Interviewer: The target is a four helix bundle protein from the Parcubacteria group: MVKIETFKDLKVWQKSHHLVLIVYRLTRSFFSDERYSLVSQIRRAVVSIASNIVEGFNRRSIKDSLNFYNISRSSLEEVKYQLLVVHDLDYISELDYQNVVSQCDKVGKMLNAWSNSQRINFNS

The starting design is an 89-residue minibinder: MTPEEFDKVLPKEDLELLKEKAEELIEALKKIMGKHAEEFYKNPSPLQVLGLIIGVGDDEFAKKLLEKLEKSDNPKLKAKAEYFKDVNE

Predicted complex (target, then binder):
């Protein structure tokens, strides 16, 4: 049986929160001024994924909720690009890159499924 | 795949399982969404229910359903199952 008491019980949120923790751990050892700016940007973007799921969940209109889920998806794409940059600059290993991108992909699939479940049935 | 296409190709027993699961999920969501949930999910399509199952994370139910879809003769159902195959990892 599914037990839902808060948004924290939603897997889409849990996976997005887990991605936040992964990105924070991956960027923990970045120590130059240039790397610090990249760290700040990617951490802001990855937090935005999860926070906009919470915002969308708490809105009273479908249209408002979907707008927040769109922002969450945009933030996810921003994170994916920033991870590519970090990888191409050799700041993280190929293994870490493959793992975190796989987690981004899973979050994206869940977010799309969740967001689409909030829409009235139509062709989109 | 549209909701109408999903309704037409999904076996009747799986449609009934999704209806039962929808009632469970909507009731649970009402606790935190209030009457908001009733308006959103008044008559959800089976495809909409699949999205709820994935987003909420009923892993055991999702796994069983996706395994059935994976074995389907319908290529669109198999593609749906493949799309969500790794989400529970």
């Amino acid at each position: 049986m599914v037990k839902i008491e808060t948004f924290k019980d939603l897997k889409v949120w849990q996976k997005s929160h887990h991605l936040v923790l992964i990105v924070y751990r991956l960027t923990r050892s970045f120590f130059s001024d240039e790397r610090y700016s990249l760290v700040s940007q990617i951490r802001r973007a990855v937090v935005s994924i999860a926070s906009n799921i919470v915002e969308g969940f708490n809105r009273r209109s479908i249209k408002d909720s979907l707008n927040f889920y769109n922002i969450s998806r945009s933030s996810l794409e921003e994170v994916k690009y920033q991870l590519l940059v970090v990888h191409d600059l050799d700041y993280i290993s190929e293994l870490d890159y493959q793992n975190v991108v796989s987690q981004c992909d899973k979050v994206g699939k869940m977010l799309n499924a969740w967001s689409n479940s909030q829409r009235i049935n139509f062709n989109s | 795949m549209t909701p109408e296409e999903f309704d037409k190709v999904l076996p009747k027993e799986d449609l009934e399982l999704l209806k039962e699961k929808a009632e469970e999920l909507i009731e649970a969501l009402k606790k935190i969404m209030g009457k908001h949930a009733e308006e959103f999910y008044k008559n959800p399509s089976p495809l909409q229910v699949l999205g709820l199952i994935i987003g909420v994370g009923d892993d055991e139910f999702a796994k069983k359903l996706l395994e059935k879809l994976e074995k389907s003769d319908n290529p669109k159902l198999k593609a749906k199952a493949e799309y969500f195959k790794d989400v529970n990892e």

How does it sit?

Designer: Binder helix 2 lies along the target's N-terminal loop, with L25 on target V2 and A28, L29 and I32 on target I4. In helix 4, binder Q48, L52 and I54 meet the target helix bearing M110, W114 and S117, while G55 and V56 form backbone hydrogen bonds with target K11. Helix 6 rests on target K106 and K109. Every structure and outcome here comes from computation, not measurement.

Interviewer: What happens in the first trial, L29A with Y83F?

Designer: Predicted affinity is much lower. Binder L29 loses most of the side chain that touched target I4, and Y83, beside target K109, loses its hydroxyl. No reliable pose emerges, so the cause is uncertain.

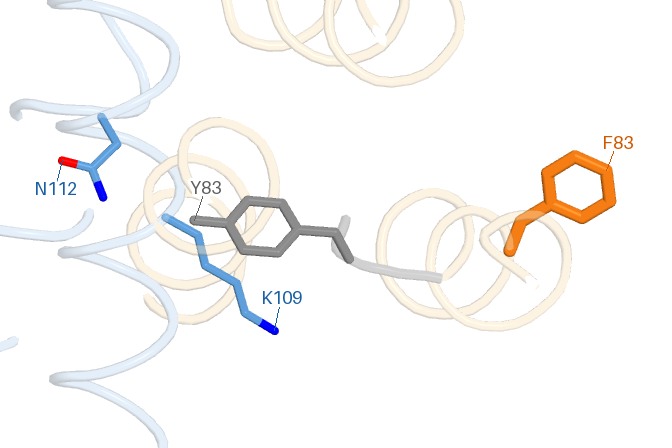
Y83F overlaid on the earlier pose near target K109 and N112, with old side chains gray, new ones orange and target residues blue. Only one of the repeated predictions is pictured each time, with dashes for its possible hydrogen bonds; the discussion ignores those that don't recur across predictions.

Interviewer: And L25D with L52N?

Designer: That variant is expected to be a far weaker binder. Its placement is uncertain, but polar groups probably suit neither target V2 nor target W114, the nonpolar surfaces these leucines covered.

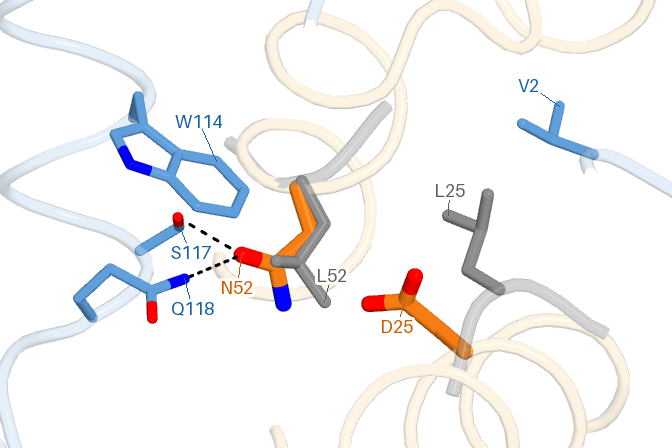
L52N and L25D with target V2, W114, S117 and Q118.

Interviewer: How about A28W and L52D?

Designer: They are predicted to be strongly deleterious, again without a dependable pose. Tryptophan may crowd target I4, and aspartate would put a charge against target W114.

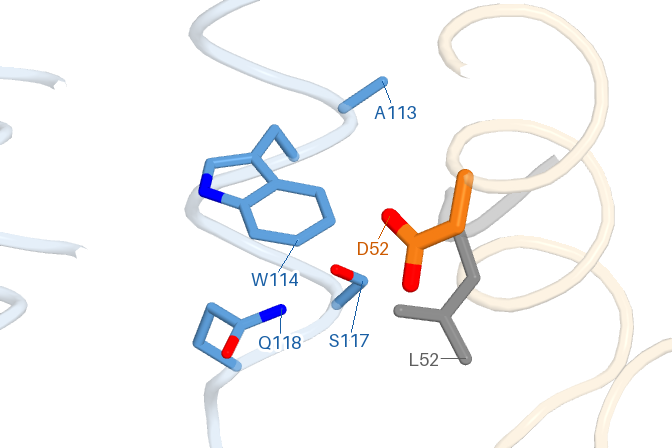
L52D overlaid on the earlier pose near target W114 and S117.

Interviewer: What do Q48R and G55R do in helix 4?

Designer: They are expected to reduce affinity sharply. Binder Q48 bonded to the backbone of target S117, and G55 to that of target K11 and V12. Arginine may not fit at such close quarters, though the complex cannot be modelled confidently.

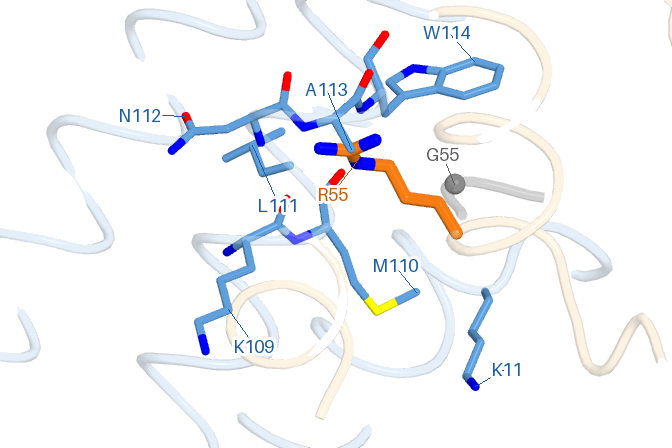
G55R overlaid on the earlier pose near target K11, M110 and W114.

Interviewer: Next come L15K and M33Q, in helix 2.

Designer: Predicted affinity is higher, so this becomes the working design. Neither old residue touched the target consistently, and K15 doesn't either. Binder Q33's amide, however, hydrogen-bonds to target Q118, a plausible source of the gain.

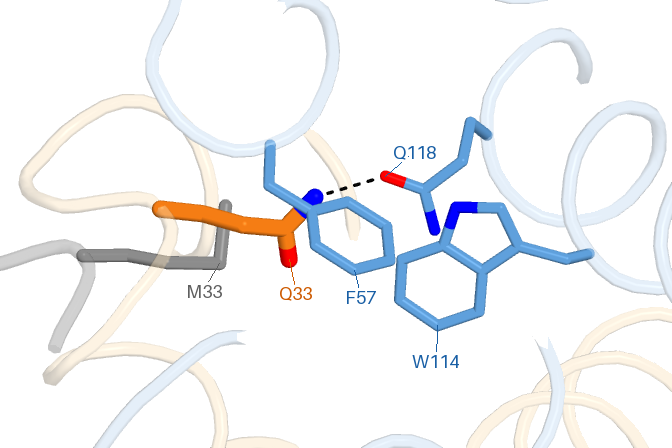
M33Q with target F57, W114 and Q118.

Interviewer: What if L29Y and F40Y are added?

Designer: The result is a poorer predicted binder. Binder Y29 leaves target I4 for W114 and Q118, while Y40, in helix 3, keeps target I62 and trades Q118 for I120. Binder Q33 switches from target Q118 to the F57 backbone, and binder H36 loses its packing on target R60. Perhaps the larger side chains unsettle their neighbors.

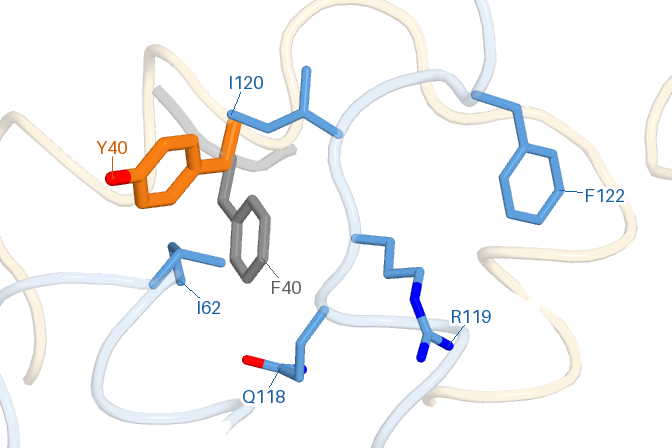
F40Y with target I62, Q118 and I120.

Interviewer: And H36K with F40A, in helix 3?

Designer: This pair is expected to enhance affinity and joins the working design. Binder H36 reached only target R60. Lysine hydrogen-bonds to the target backbone at G56, F57 and R59 and to S65, and lies along R60 through I62. Its flexible, charged tip suits backbone oxygens. Binder A40 still touches target I62 and may let the helix settle closer, but the effects aren't separated.

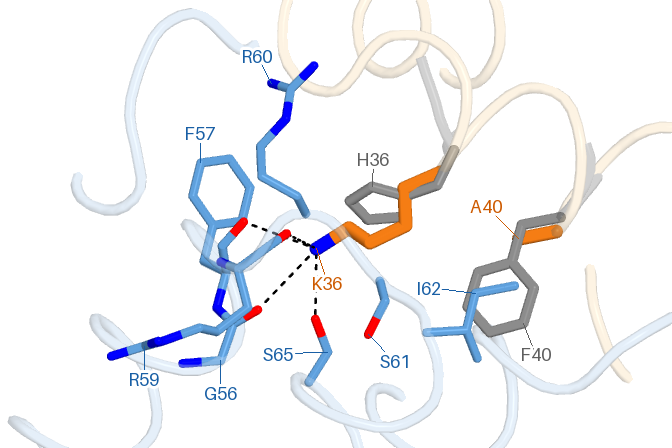
H36K and F40A with target G56, F57, R59, R60, I62 and S65.

Interviewer: How do Q48V and L52F fare?

Designer: Predicted affinity drops a long way. Binder V48 touches target S117 and I120 but lacks glutamine's hydrogen bond, and F52 stays on target W114. Binder Y41 loses target S117 and I54 loses target A113, suggesting a disturbed fit around helix 4.

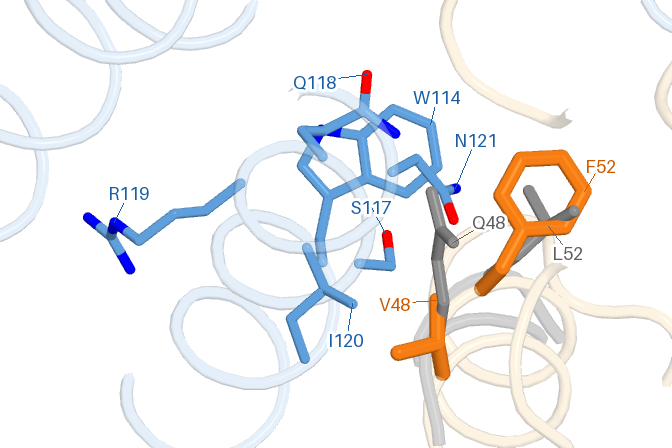
Q48V and L52F with target W114, S117 and I120.

Interviewer: What about E24D and N43H?

Designer: They are predicted to be neutral, and the working design stays. In helix 2, binder E24 only grazed target M1 and V2, and the shorter aspartate rests on M1. Loop position 43 has no lasting contact either way.

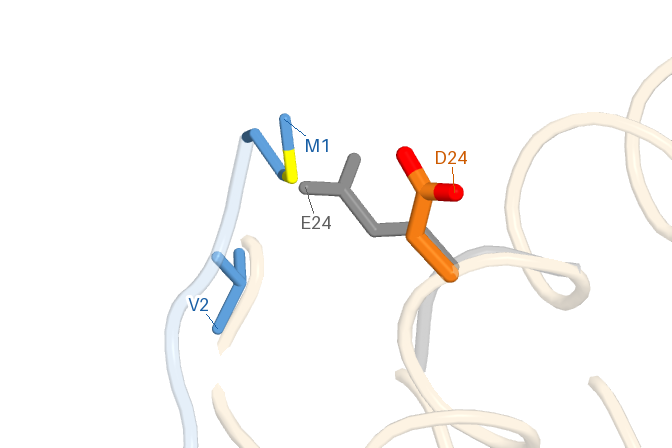
E24D with target M1 and V2.

Interviewer: Then D58P and D59F, where helix 5 begins?

Designer: Predicted affinity is about the same, so neither is kept. Proline gives up target V2. Phenylalanine exchanges a salt bridge with target K11 for packing on K11 and M110, which may offset the losses.

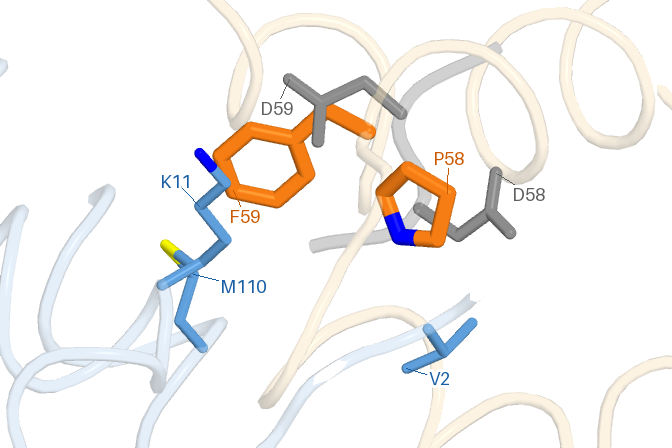
D59F and D58P with target V2, K11 and M110.

Interviewer: What follows from Q48L and L52P?

Designer: A far poorer predicted binder. Binder L48 meets target I120 and N121, without the hydrogen bond to S117. P52 still touches target W114, but proline tends to distort helices, which could explain why binder G55 loses its bond to target V12.

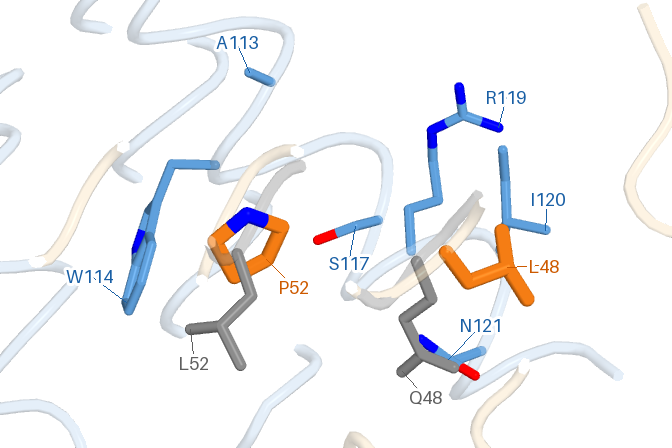
Q48L and L52P with target W114, S117, I120 and N121.

Interviewer: And V9A with N88V, near the binder's ends?

Designer: This is expected to be a stronger binder and becomes the working design. Neither position had a regular contact, and now only V88 brushes target K11. Elsewhere, binder P3 gains target I120, D59 packs against target K11, and A40's backbone bonds to target N121. The benefit may be indirect.

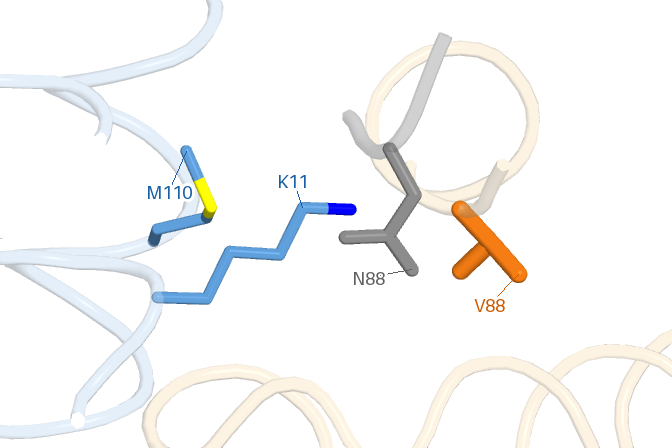
N88V with target K11 and M110.

Interviewer: What do L25I and V87W bring?

Designer: Much lower predicted affinity. Binder I25 keeps target V2. In helix 6, W87 retains target K109 and M110 and reaches A113, but loses K106 and the backbone bond to K11. Its bulk may shift the binder, since Y41 also leaves target S117.

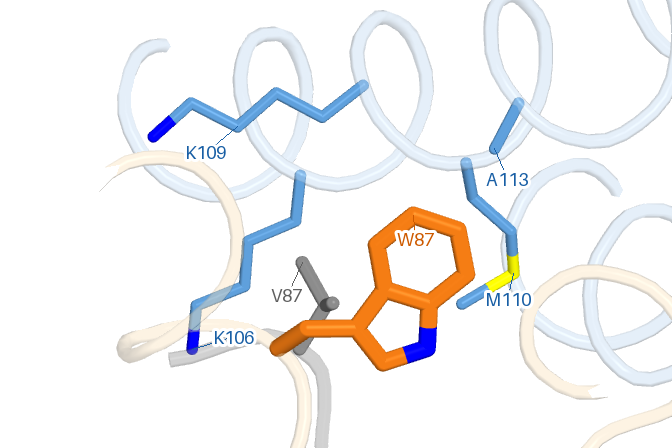
V87W with target K106, K109, M110 and A113.

Interviewer: How about Y41F and Y83L?

Designer: They are predicted to be neutral and aren't adopted. In helix 3, binder F41 lacks the hydroxyl for bonding to target S117 and rests on Q118 instead. Binder L83 preserves both packing and a backbone bond with target K109, so an aromatic ring seems unnecessary there.

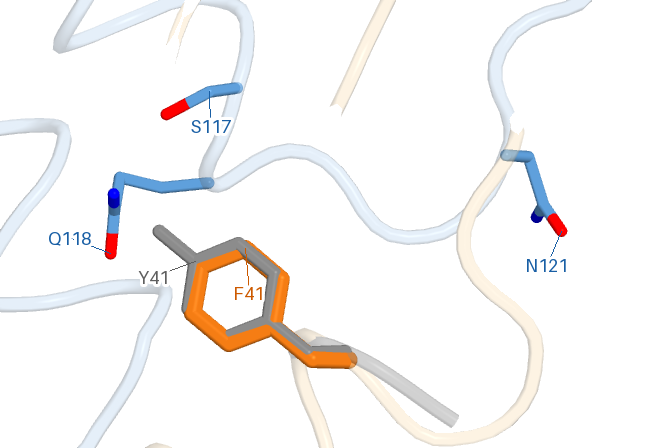
Y41F with target S117, Q118 and N121.

Interviewer: And Q33R with Y83N?

Designer: That is expected to be a weaker binder. Binder R33 trades glutamine's bond to the target F57 backbone for packing on F57 and a bond to Q118. N83 keeps its hold on target K109, so I suspect the longer arginine, though neither replacement is isolated.

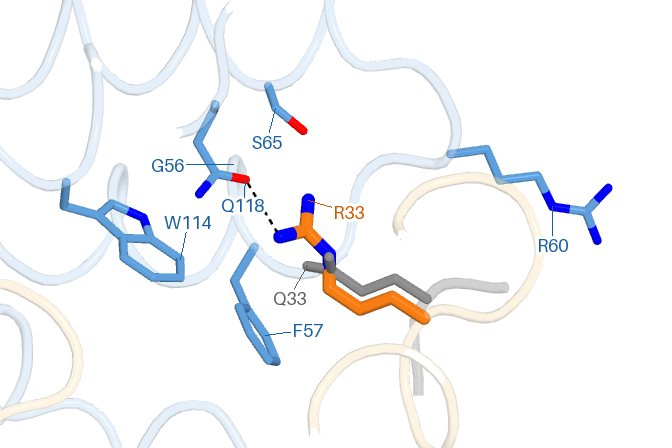
Q33R with target F57 and Q118.

Interviewer: What of Y41H and Y83K?

Designer: Predicted affinity is essentially unchanged, as is the working design. Binder H41 moves from target S117 to Q118. Binder K83 stops packing on target K109 but retains the backbone bond, which needs no particular side chain.

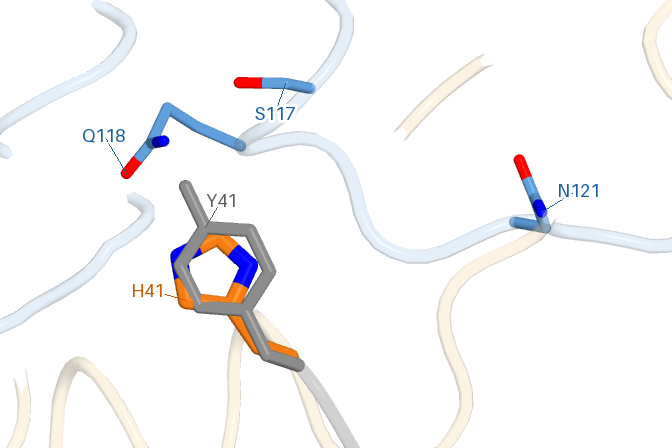
Y41H with target S117, Q118 and N121.

Interviewer: What happens with K42E and E89Q, both outside the helices?

Designer: They are predicted to be neutral and are left out. Binder position 42 loses its backbone bond to target N121. Q89 gives up the salt bridge to target K15 and only skims K11. These links probably contribute little, perhaps because water competes for them.

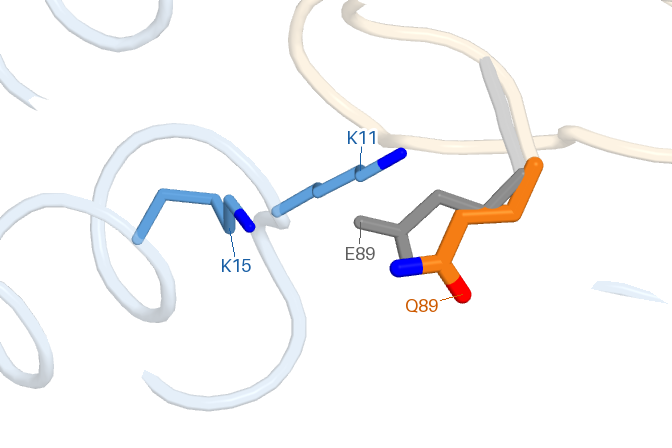
E89Q with target K11 and K15.

Interviewer: And I32M with K36H?

Designer: Predicted affinity holds about level, so the working design stands. Binder M32 covers target I4, E5 and F57 just as isoleucine did. Binder H36 loses lysine's backbone bonds but keeps target R60, I62 and S65 and bonds to Q118. Lysine's network therefore may not explain the earlier gain alone.

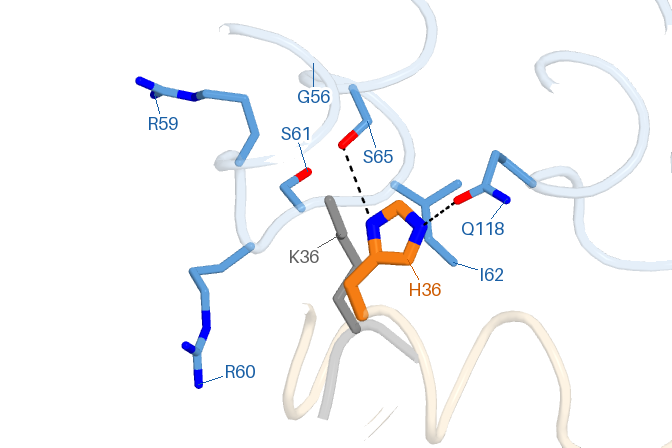
K36H with target R60, I62, S65 and Q118.

Interviewer: What about G55Y and D58E?

Designer: They are expected to reduce affinity greatly. Binder E58 keeps target V2. Binder Y55 adds packing on target L10, V12 and W114 but loses the backbone bond to V12. As with arginine, a large side chain probably obstructs the close approach glycine allows.

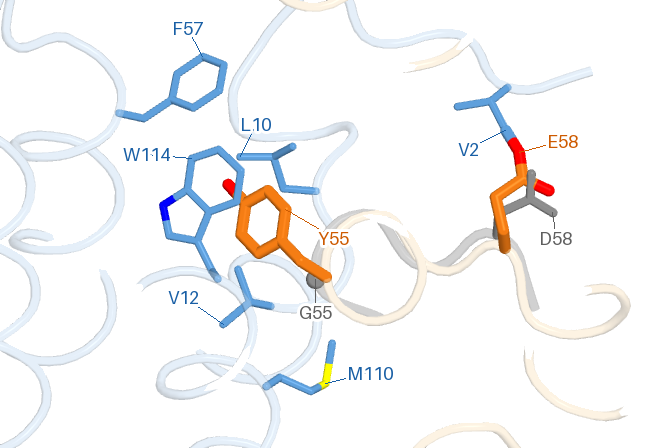
G55Y and D58E with target V2, L10, V12 and W114.

Interviewer: Which design comes out best overall?

Designer: The one carrying V9A, L15K, M33Q, H36K, F40A and N88V. It is a far better predicted binder than the start, with a confidently modelled interface. Its sequence is: MTPEEFDKALPKEDKELLKEKAEELIEALKKIQGKKAEEAYKNPSPLQVLGLIIGVGDDEFAKKLLEKLEKSDNPKLKAKAEYFKDVVE

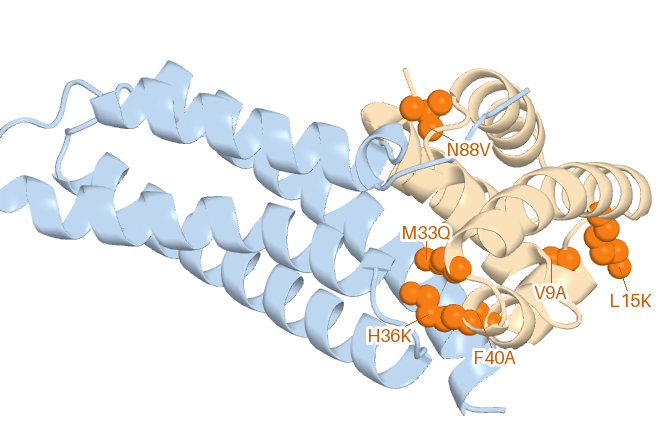
The final complex, target pale blue and binder pale orange, with changed side chains as orange spheres.

Interviewer: So what does this target want from a binder?

Designer: The predictions favor a snug nonpolar core: binder L25, A28 and L29 on target V2 and I4, isoleucine or methionine at 32, L52 on target W114, and V87 on target M110. They favor glycine at binder 55, against the backbone of target K11 and V12, and glutamine at 48, bonding to target S117. Near target F57 through S65, they favor binder Q33, lysine or histidine at 36, and a small residue at 40. Binder positions 24, 41, 59, 83 and 89 look more forgiving.

Replacements came in pairs, so individual blame remains an inference. Still, the predictions argue against extra bulk at binder 28, 55 and 87, polar residues at 25, exchanging the leucines at 29 and 52, and giving up the amide at 48.